Side-chain replacements in a minibinder against a bacterial histidine phosphatase

Target, a bacterial member of the histidine phosphatase superfamily (branch 1), possibly a single domain: MKKILFLFVFFCSVAIYAQETTTYYLIRHAEKNRSDSNNKDPYLNLKGLNRADNWAEVLSAVKFDMVYTTGYNRTKQTAMPTAELNKLPLLLYNPGKMYDAAFKNNTKGKNILVVGHSNTTPAFVNKILGEKKYENIDDSNNANLYIVTVTKETVTSVLIKVPFKG

Starting binder, 87 residues: MEKIIEEILKFLETQIKNADRFGPFILQSFKEAIEDFAKSGGNPEELEETREEIFEYLPKKSSPSFKKIYRELQKFLEEILKALKKQ

The two are predicted to dock like this:
């Protein structure tokens, strides 16, 4: 009897504590096709498709709960292999309303992939941090992984570069 | 050679219409790569690079229908390469 109650209290404590930690994984979209400057919503080029698959491999040890993209082909394609691996739909966020109260509430206590652009991805990270820590990503750089951990008491980030040959 | 390229593009357009949820995204990227090759005037070096990327980039995908599309695409690209070598 005492052992059953101890296991129940321990299980409840672990569940409550896990809900208090939110982890965001933020990346820019992979390499887009640049052959037509008039195309405002290009698809990924072939290198970009391969990088999108590589993101799913790199992140495969993470159990994602939600996957967010902007409404562009390139961000959707980048997120797609990870979303398929986790059996998740693609959710949209508005770059003009990054990290608002609804987003915070929907993502609390979860593991989230967020795919954006060279300007919006670092801006999203900075908004979660409450300070300007990161600059815009250089146009040629598709390798940055931002990991942001949010608890009741702290918000921390790390930037990892993930090299990709091709 | 232009006829073979036209057939590849028609094949991809048909597969894009018939593909399930995420299939069209991948096939659109292939279609754009072949269109870029056609705009280059059929440069053999660009075709070879595109073929190598397709053969090496898209490893074993899980869907049987997607594997069938890749095999047909490989056949068309090999036909173009053979036609270019005979010129």
């Amino acid at each position: 009897m005492k052992k059953i109650l101890f296991l129940f209290v321990f299980f409840c404590s672990v569940a409550i504590y896990a809900q208090e930690t939110t982890t965001y994984y933020l990346i820019r979209h992979a390499e887009k096709n640049r052959s037509d400057s008039n195309n405002k919503d290009p698809y990924l080029n072939l290198k970009g498709l391969n990088r999108a698959d590589n993101w799913a491999e790199v992140l495969s040890a993470v159990k994602f709960d939600m996957v967010y993209t902007t409404g562009y082909n390139r961000t959707k394609q980048t997120a797609m292999p990870t979303a398929e691996l986790n059996k998740l739909p693609l959710l949209l966020y508005n770059p003009g309303k990054m990290y608002d109260a609804a987003f915070k509430n929907n993502t609390k206590g979860k593991n989230i992939l967020v795919v954006g652009h060279s300007n919006t991805t670092p801006a999203f990270v900075n908004k979660i941090l409450g300070e300007k820590k990161y600059e815009n990503i250089d146009d040629s750089n598709n390798a940055n992984l931002y990991i942001v951990t949010v608890t009741k008491e702290t918000v921390t980030s790390v930037l990892i570069k993930v090299p990709f040959k091709g | 050679m232009e006829k073979i390229i036209e057939e590849i593009l028609k094949f991809l357009e048909t597969q894009i219409k018939n593909a399930d949820r995420f299939g069209p995204f991948i096939l659109q990227s292939f279609k754009e790569a072949i269109e870029d090759f056609a705009k280059s005037g059929g440069n053999p070096e660009e075709l070879e690079e595109t073929r190598e990327e397709i053969f090496e980039y898209l490893p074993k995908k899980s869907s049987p229908s997607f594997k069938k599309i890749y095999r047909e695409l490989q056949k068309f690209l090999e036909e173009i390469l053979k036609a270019l070598k005979k010129q």

The site is mostly helical. Target L46, L49 and M80 offer nonpolar surface, accompanied by polar target N50, D53, Q77 and E84, while loops supply target N33, S35, Y43 and L44. The binder faces them with helices 2 and 3 and the following loop. Residues not marked as the target's belong to the binder. All structures and binding outcomes here are model predictions, not measurements.

1. Following I54Y and Y57S, the binder is predicted to bind far more weakly, and the starting design remains the running best. On helix 3, I54 originally rests against target L46, and Y57 against target L49 and N50. The candidate cannot be placed reliably, so crowding at 54 and lost packing at 57 are only possible explanations.

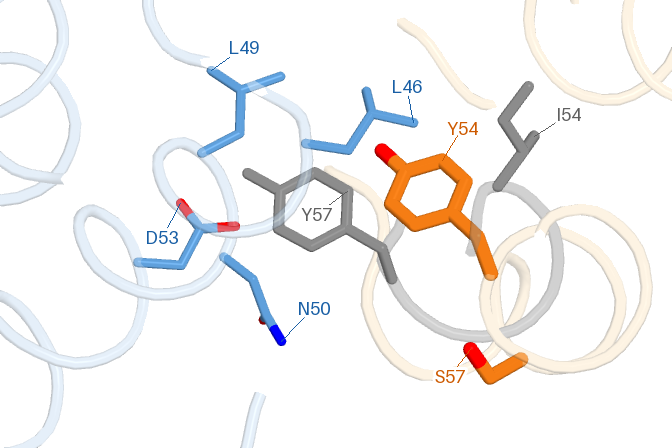
I54Y and Y57S are overlaid on the earlier pose, with old side chains gray, new ones orange, and target L46, L49, N50 and D53 blue. Only one of the repeated predictions is pictured each time, with dashes for its possible hydrogen bonds; only those that persist from model to model count as bonds in the text.

2. With E52R and F76L, predicted binding goes up, and both are kept. Neither position, in helices 3 and 4 respectively, consistently touches the target before or after. The effect may be indirect: L58 now meets target L49 and forms a backbone hydrogen bond to target N50, while Y57 trades target L49 for target G166.

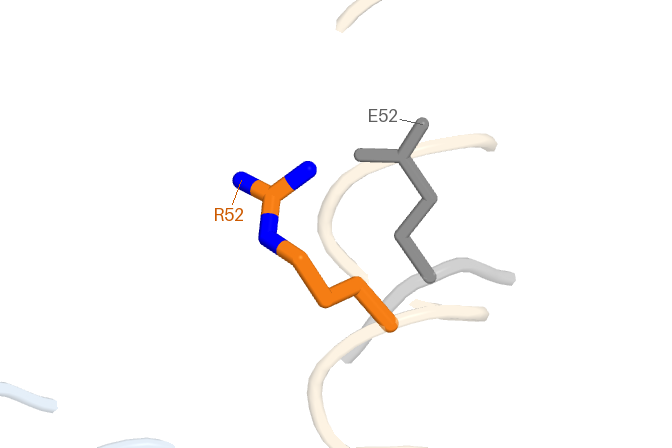
E52R is shown, with no target residue near enough to draw.

3. Introducing E53L increases predicted affinity, and it is carried forward. This helix 3 position gives up a hydrogen bond to the backbone of target K47, but retains its packing against target L46 and its own backbone bond to target N50. Leucine is plausibly a better neighbor for target L46 than a charged glutamate.

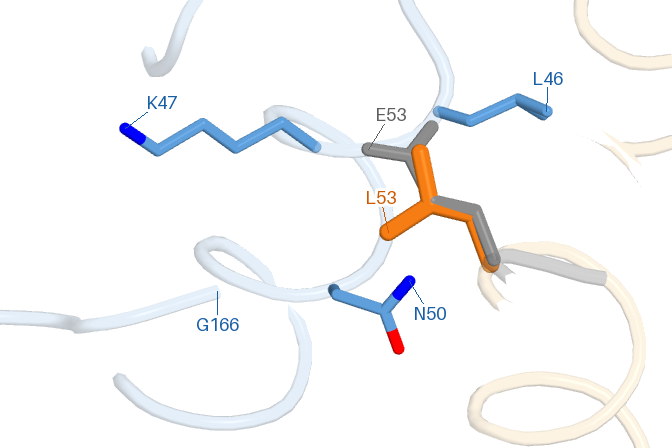
E53L is shown with target L46, K47, N50 and G166.

4. The F25M candidate is predicted to perform on par with the running best and is not adopted. On helix 2, F25 lies against target Y43, N73, K76, Q77 and M80. Methionine loses only target K76 and preserves the backbone hydrogen bond to target Q77, suggesting that the ring is dispensable.

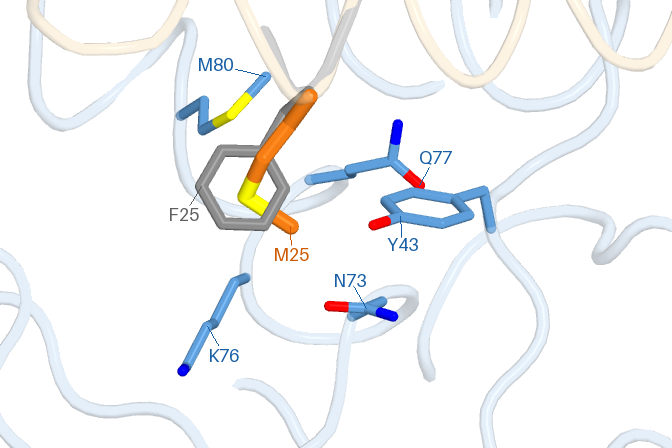
F25M is shown with target Y43, N73, K76, Q77 and M80.

5. F25S and E56Q make the binder tighter in the model, and both are kept. Serine sheds most of the ring's packing but adds a side-chain hydrogen bond to target Q77. On helix 3, where E56 had no lasting contact, glutamine touches target N50 and hydrogen-bonds to the backbone of target G166. Elsewhere, K60 gains a salt bridge to target E57, and E32 loses its bond to target N33. The new polar contacts may outweigh the losses, though neither replacement can be credited alone.

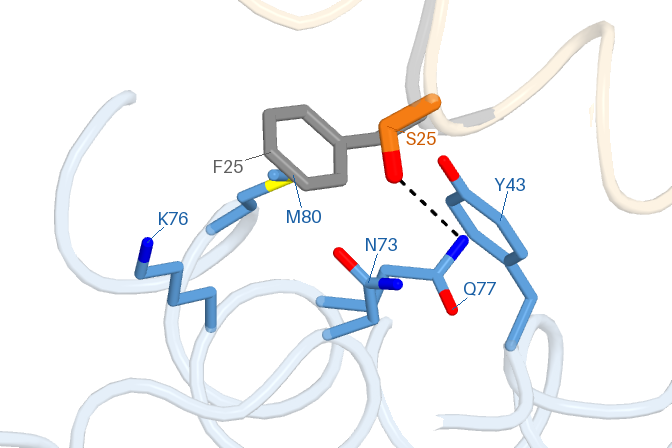
F25S is shown with target Y43, N73, K76, Q77 and M80.

6. Following Y57V and S62N, the binder is expected to bind about as strongly as before, so neither is kept. Tyrosine spans target L49, N50 and D53, whereas the shorter valine reaches only target L49. Loop position 62 stays out of steady contact. Gains elsewhere, E32 with target N33 and K60 with target D53, may compensate, although T50 leaves target L46.

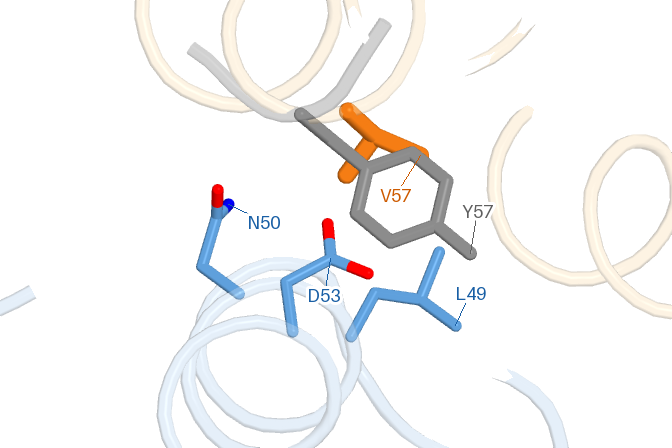
Y57V is shown with target L49, N50 and D53.

7. With T50I and K61R, computed binding goes up, giving a new running best. On helix 3, isoleucine meets target L46 as threonine did, but with a wholly nonpolar side chain. In the loop, K61 had been paired with target E84, and arginine pairs with target D53 instead. E32 regains its bond to target N33, while K60 loses its salt bridge. Either replacement could account for the gain.

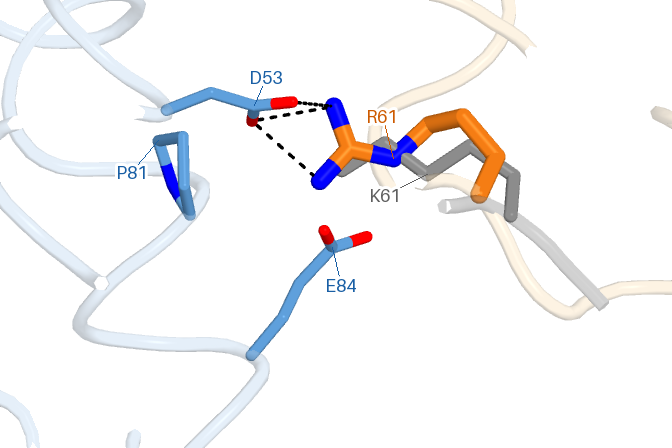
K61R is shown with target D53, P81 and E84.

8. Introducing E32I and I54V sharply decreases predicted affinity, and both are discarded. On helix 2, isoleucine still lies against target Y43 but cannot make glutamate's hydrogen bond to target N33. Valine at 54 only grazes target L46, and Q56 stops packing against target N50. Poorer coverage of target L46 is a plausible cause, but is not tested separately.

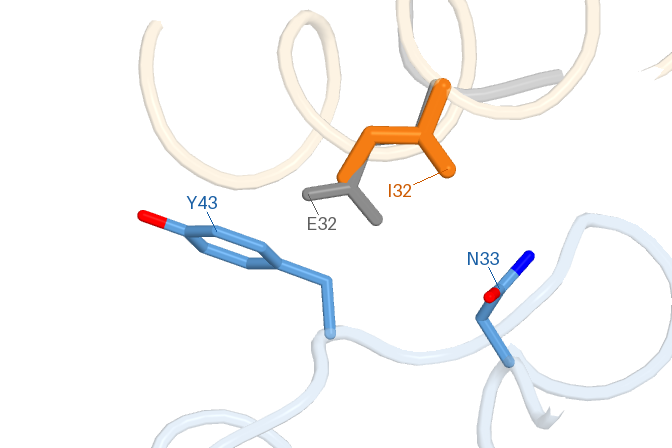
E32I is shown with target N33 and Y43.

9. The candidate with E32N, I34M and S63E is predicted to outperform the running best and replaces it. Asparagine only brushes target N33 and Y43, which E32 had engaged, and position 34 has no stable target contact in either form. Position 63, previously free of the target, now puts a negative charge near target E84. S25 exchanges its side-chain hydrogen bond for packing against target Y43 and Q77. These contacts do not explain the improvement.

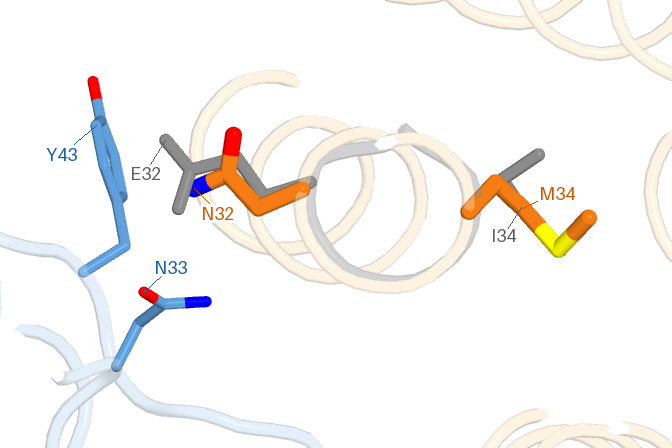
E32N and I34M are shown with target N33 and Y43.

10. L53Q and Y57V are predicted to make a looser binder and are not kept. Glutamine preserves leucine's contacts but sets a polar amide beside target L46. Valine loses tyrosine's reach to target D53, and a hydrogen bond from Q56 to target N50 disappears. Y57V was tolerated in candidate 6, which hints at a cost from L53Q, but the backgrounds differ.

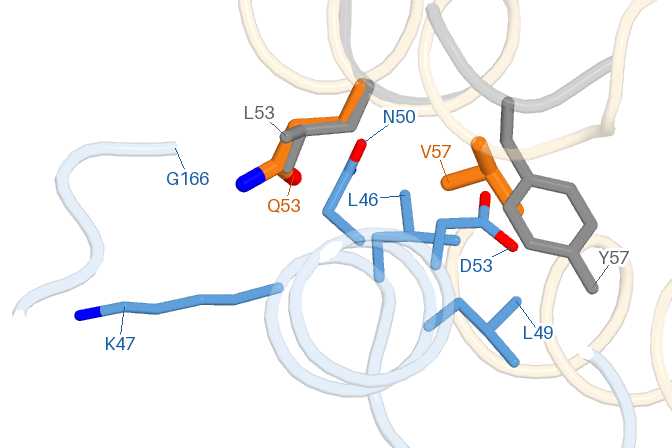
L53Q and Y57V are shown with target L46, K47, L49, N50, D53 and G166.

11. Following F30K and L53A, the modelled binder binds far more weakly, and the running best stands. F30, on helix 2, had covered target L46 and L49. Lysine retains target L49 and forms a salt bridge to target D53, while alanine loses leucine's hold on target L46 and N50. The binder docks differently, perhaps because both replacements strip nonpolar contact from target L46.

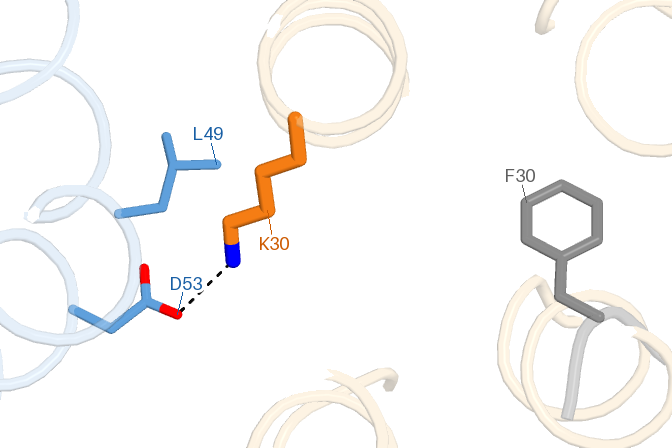
F30K is shown with target L49 and D53, with the old binder overlaid on the new pose.

12. With E63R, predicted binding goes down, so E63 stays. Arginine turns a like-charge approach to target E84 into a salt bridge, which would ordinarily seem favorable. The contacts do not account for this result, and they show that a new charge pair need not improve a design.

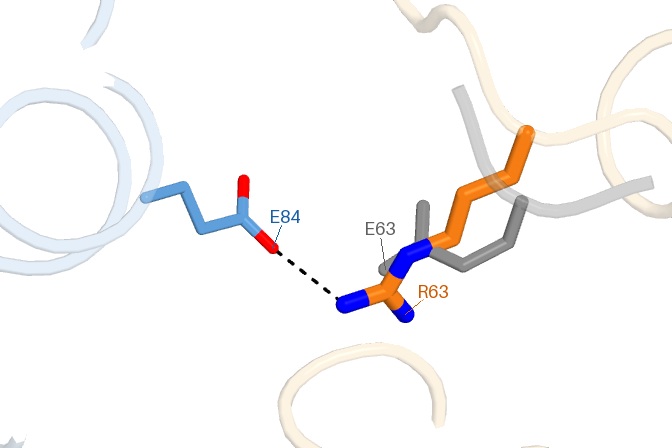
E63R is shown with target E84.

13. Introducing S62N leaves predicted affinity essentially unchanged, and serine is retained. Neither small polar residue makes lasting contact with the target, consistent with a tolerant loop position.

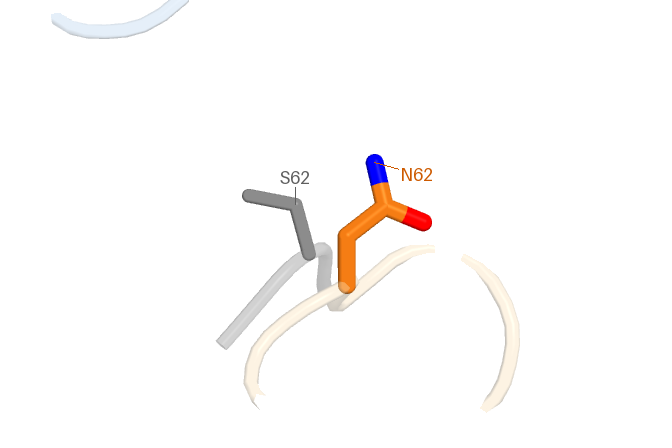
S62N is shown, with no target residue near enough to draw.

14. The L53H candidate performs on par with the running best in the model, and leucine stays. Histidine keeps the packing against target L46 and the backbone bond to target N50, and also touches target K47, while Q56 loses its hydrogen bond to target N50. The ring may supply enough surface to stand in for leucine despite its polarity.

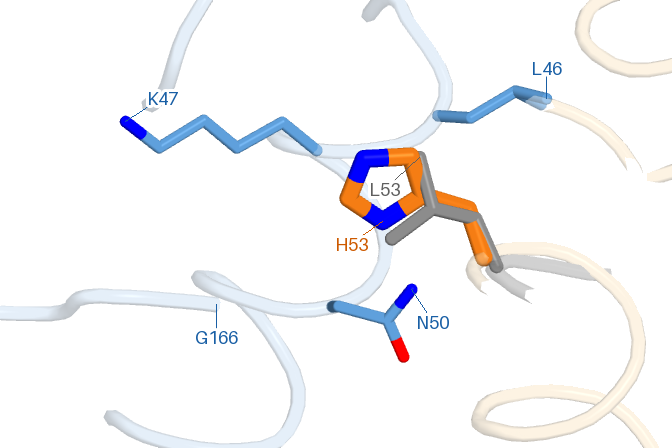
L53H is shown with target L46, K47, N50 and G166.

15. F22S, I54M and Y57V are expected to make a far looser binder, and none is kept. On helix 2, F22 lies against target M80, E84 and L90, whereas serine offers only a hydrogen bond to target E84. Methionine loses isoleucine's contact with target L46, and valine retains only target L49. F30 also leaves target L49, and L53 loses its bond to target N50. The combined loss of packing on both helices is a likely cause.

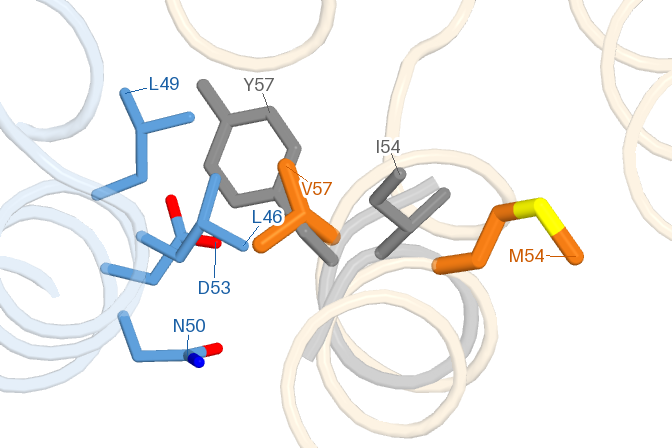
I54M and Y57V are shown with target L46, L49, N50 and D53.

16. Following S25N and D36G, the binder is predicted to bind far more weakly, and both are discarded. Asparagine stays on target Q77 but trades target Y43 for target M80. Glycine removes aspartate's hydrogen bonds to target N33 and S35 and may destabilize helix 2. The binder shifts, gaining salt bridges from K39 and R61, while F30, A33 and L53 lose contacts with target L49, L46 and N50, respectively. Either replacement could drive the shift.

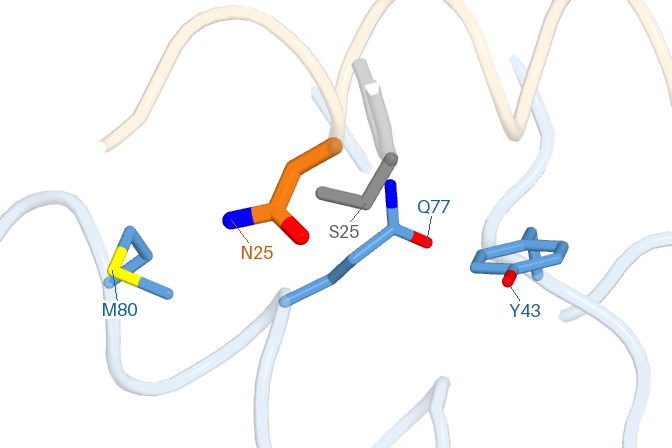
S25N is shown with target Y43, Q77 and M80.

The best design overall is candidate 9, predicted to bind far better than the start. It carries F25S, E32N, I34M, T50I, E52R, E53L, E56Q, K61R, S63E and F76L.

Final sequence: MEKIIEEILKFLETQIKNADRFGPSILQSFKNAMEDFAKSGGNPEELEEIRRLIFQYLPKRSEPSFKKIYRELQKLLEEILKALKKQ

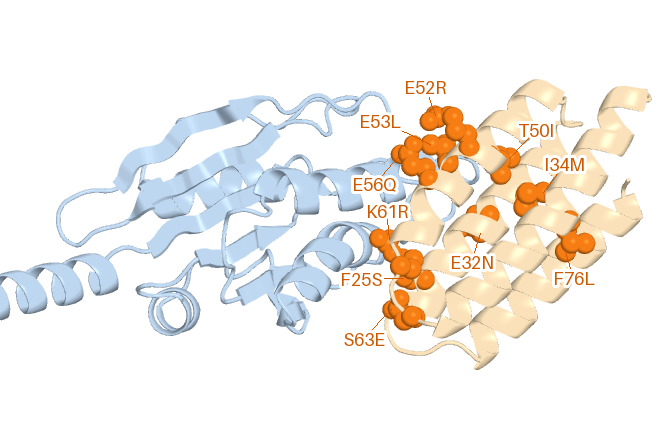
The final complex is shown with the target pale blue, the binder pale orange and the side chains that differ from the start as orange spheres.

The predictions favor a nonpolar cluster around target L46 and L49, built from F30, A33, I50, L53 and I54, with F22 covering target M80 and L90. Position 53 does better with leucine than glutamate and also accepts histidine. Every candidate that replaces I54 fares far worse, although each carries other replacements too. Y57 extends the packing to target N50 and D53, with valine tolerated in one setting.

Around this cluster, the favored side chains are polar: a small S25 at target Q77, Q28 against target Y43, S29 bonding to target L44 and Q77, D36 to target N33 and S35, Q56 to target N50, and R61 pairing with target D53. The predictions argue against arginine at 63 and, on the evidence of combined replacements, against shrinking F22 or L53, placing a charge at 30 or putting glycine at 36. A new salt bridge or hydrogen bond is not enough to rescue those candidates that also lose substantial nonpolar packing.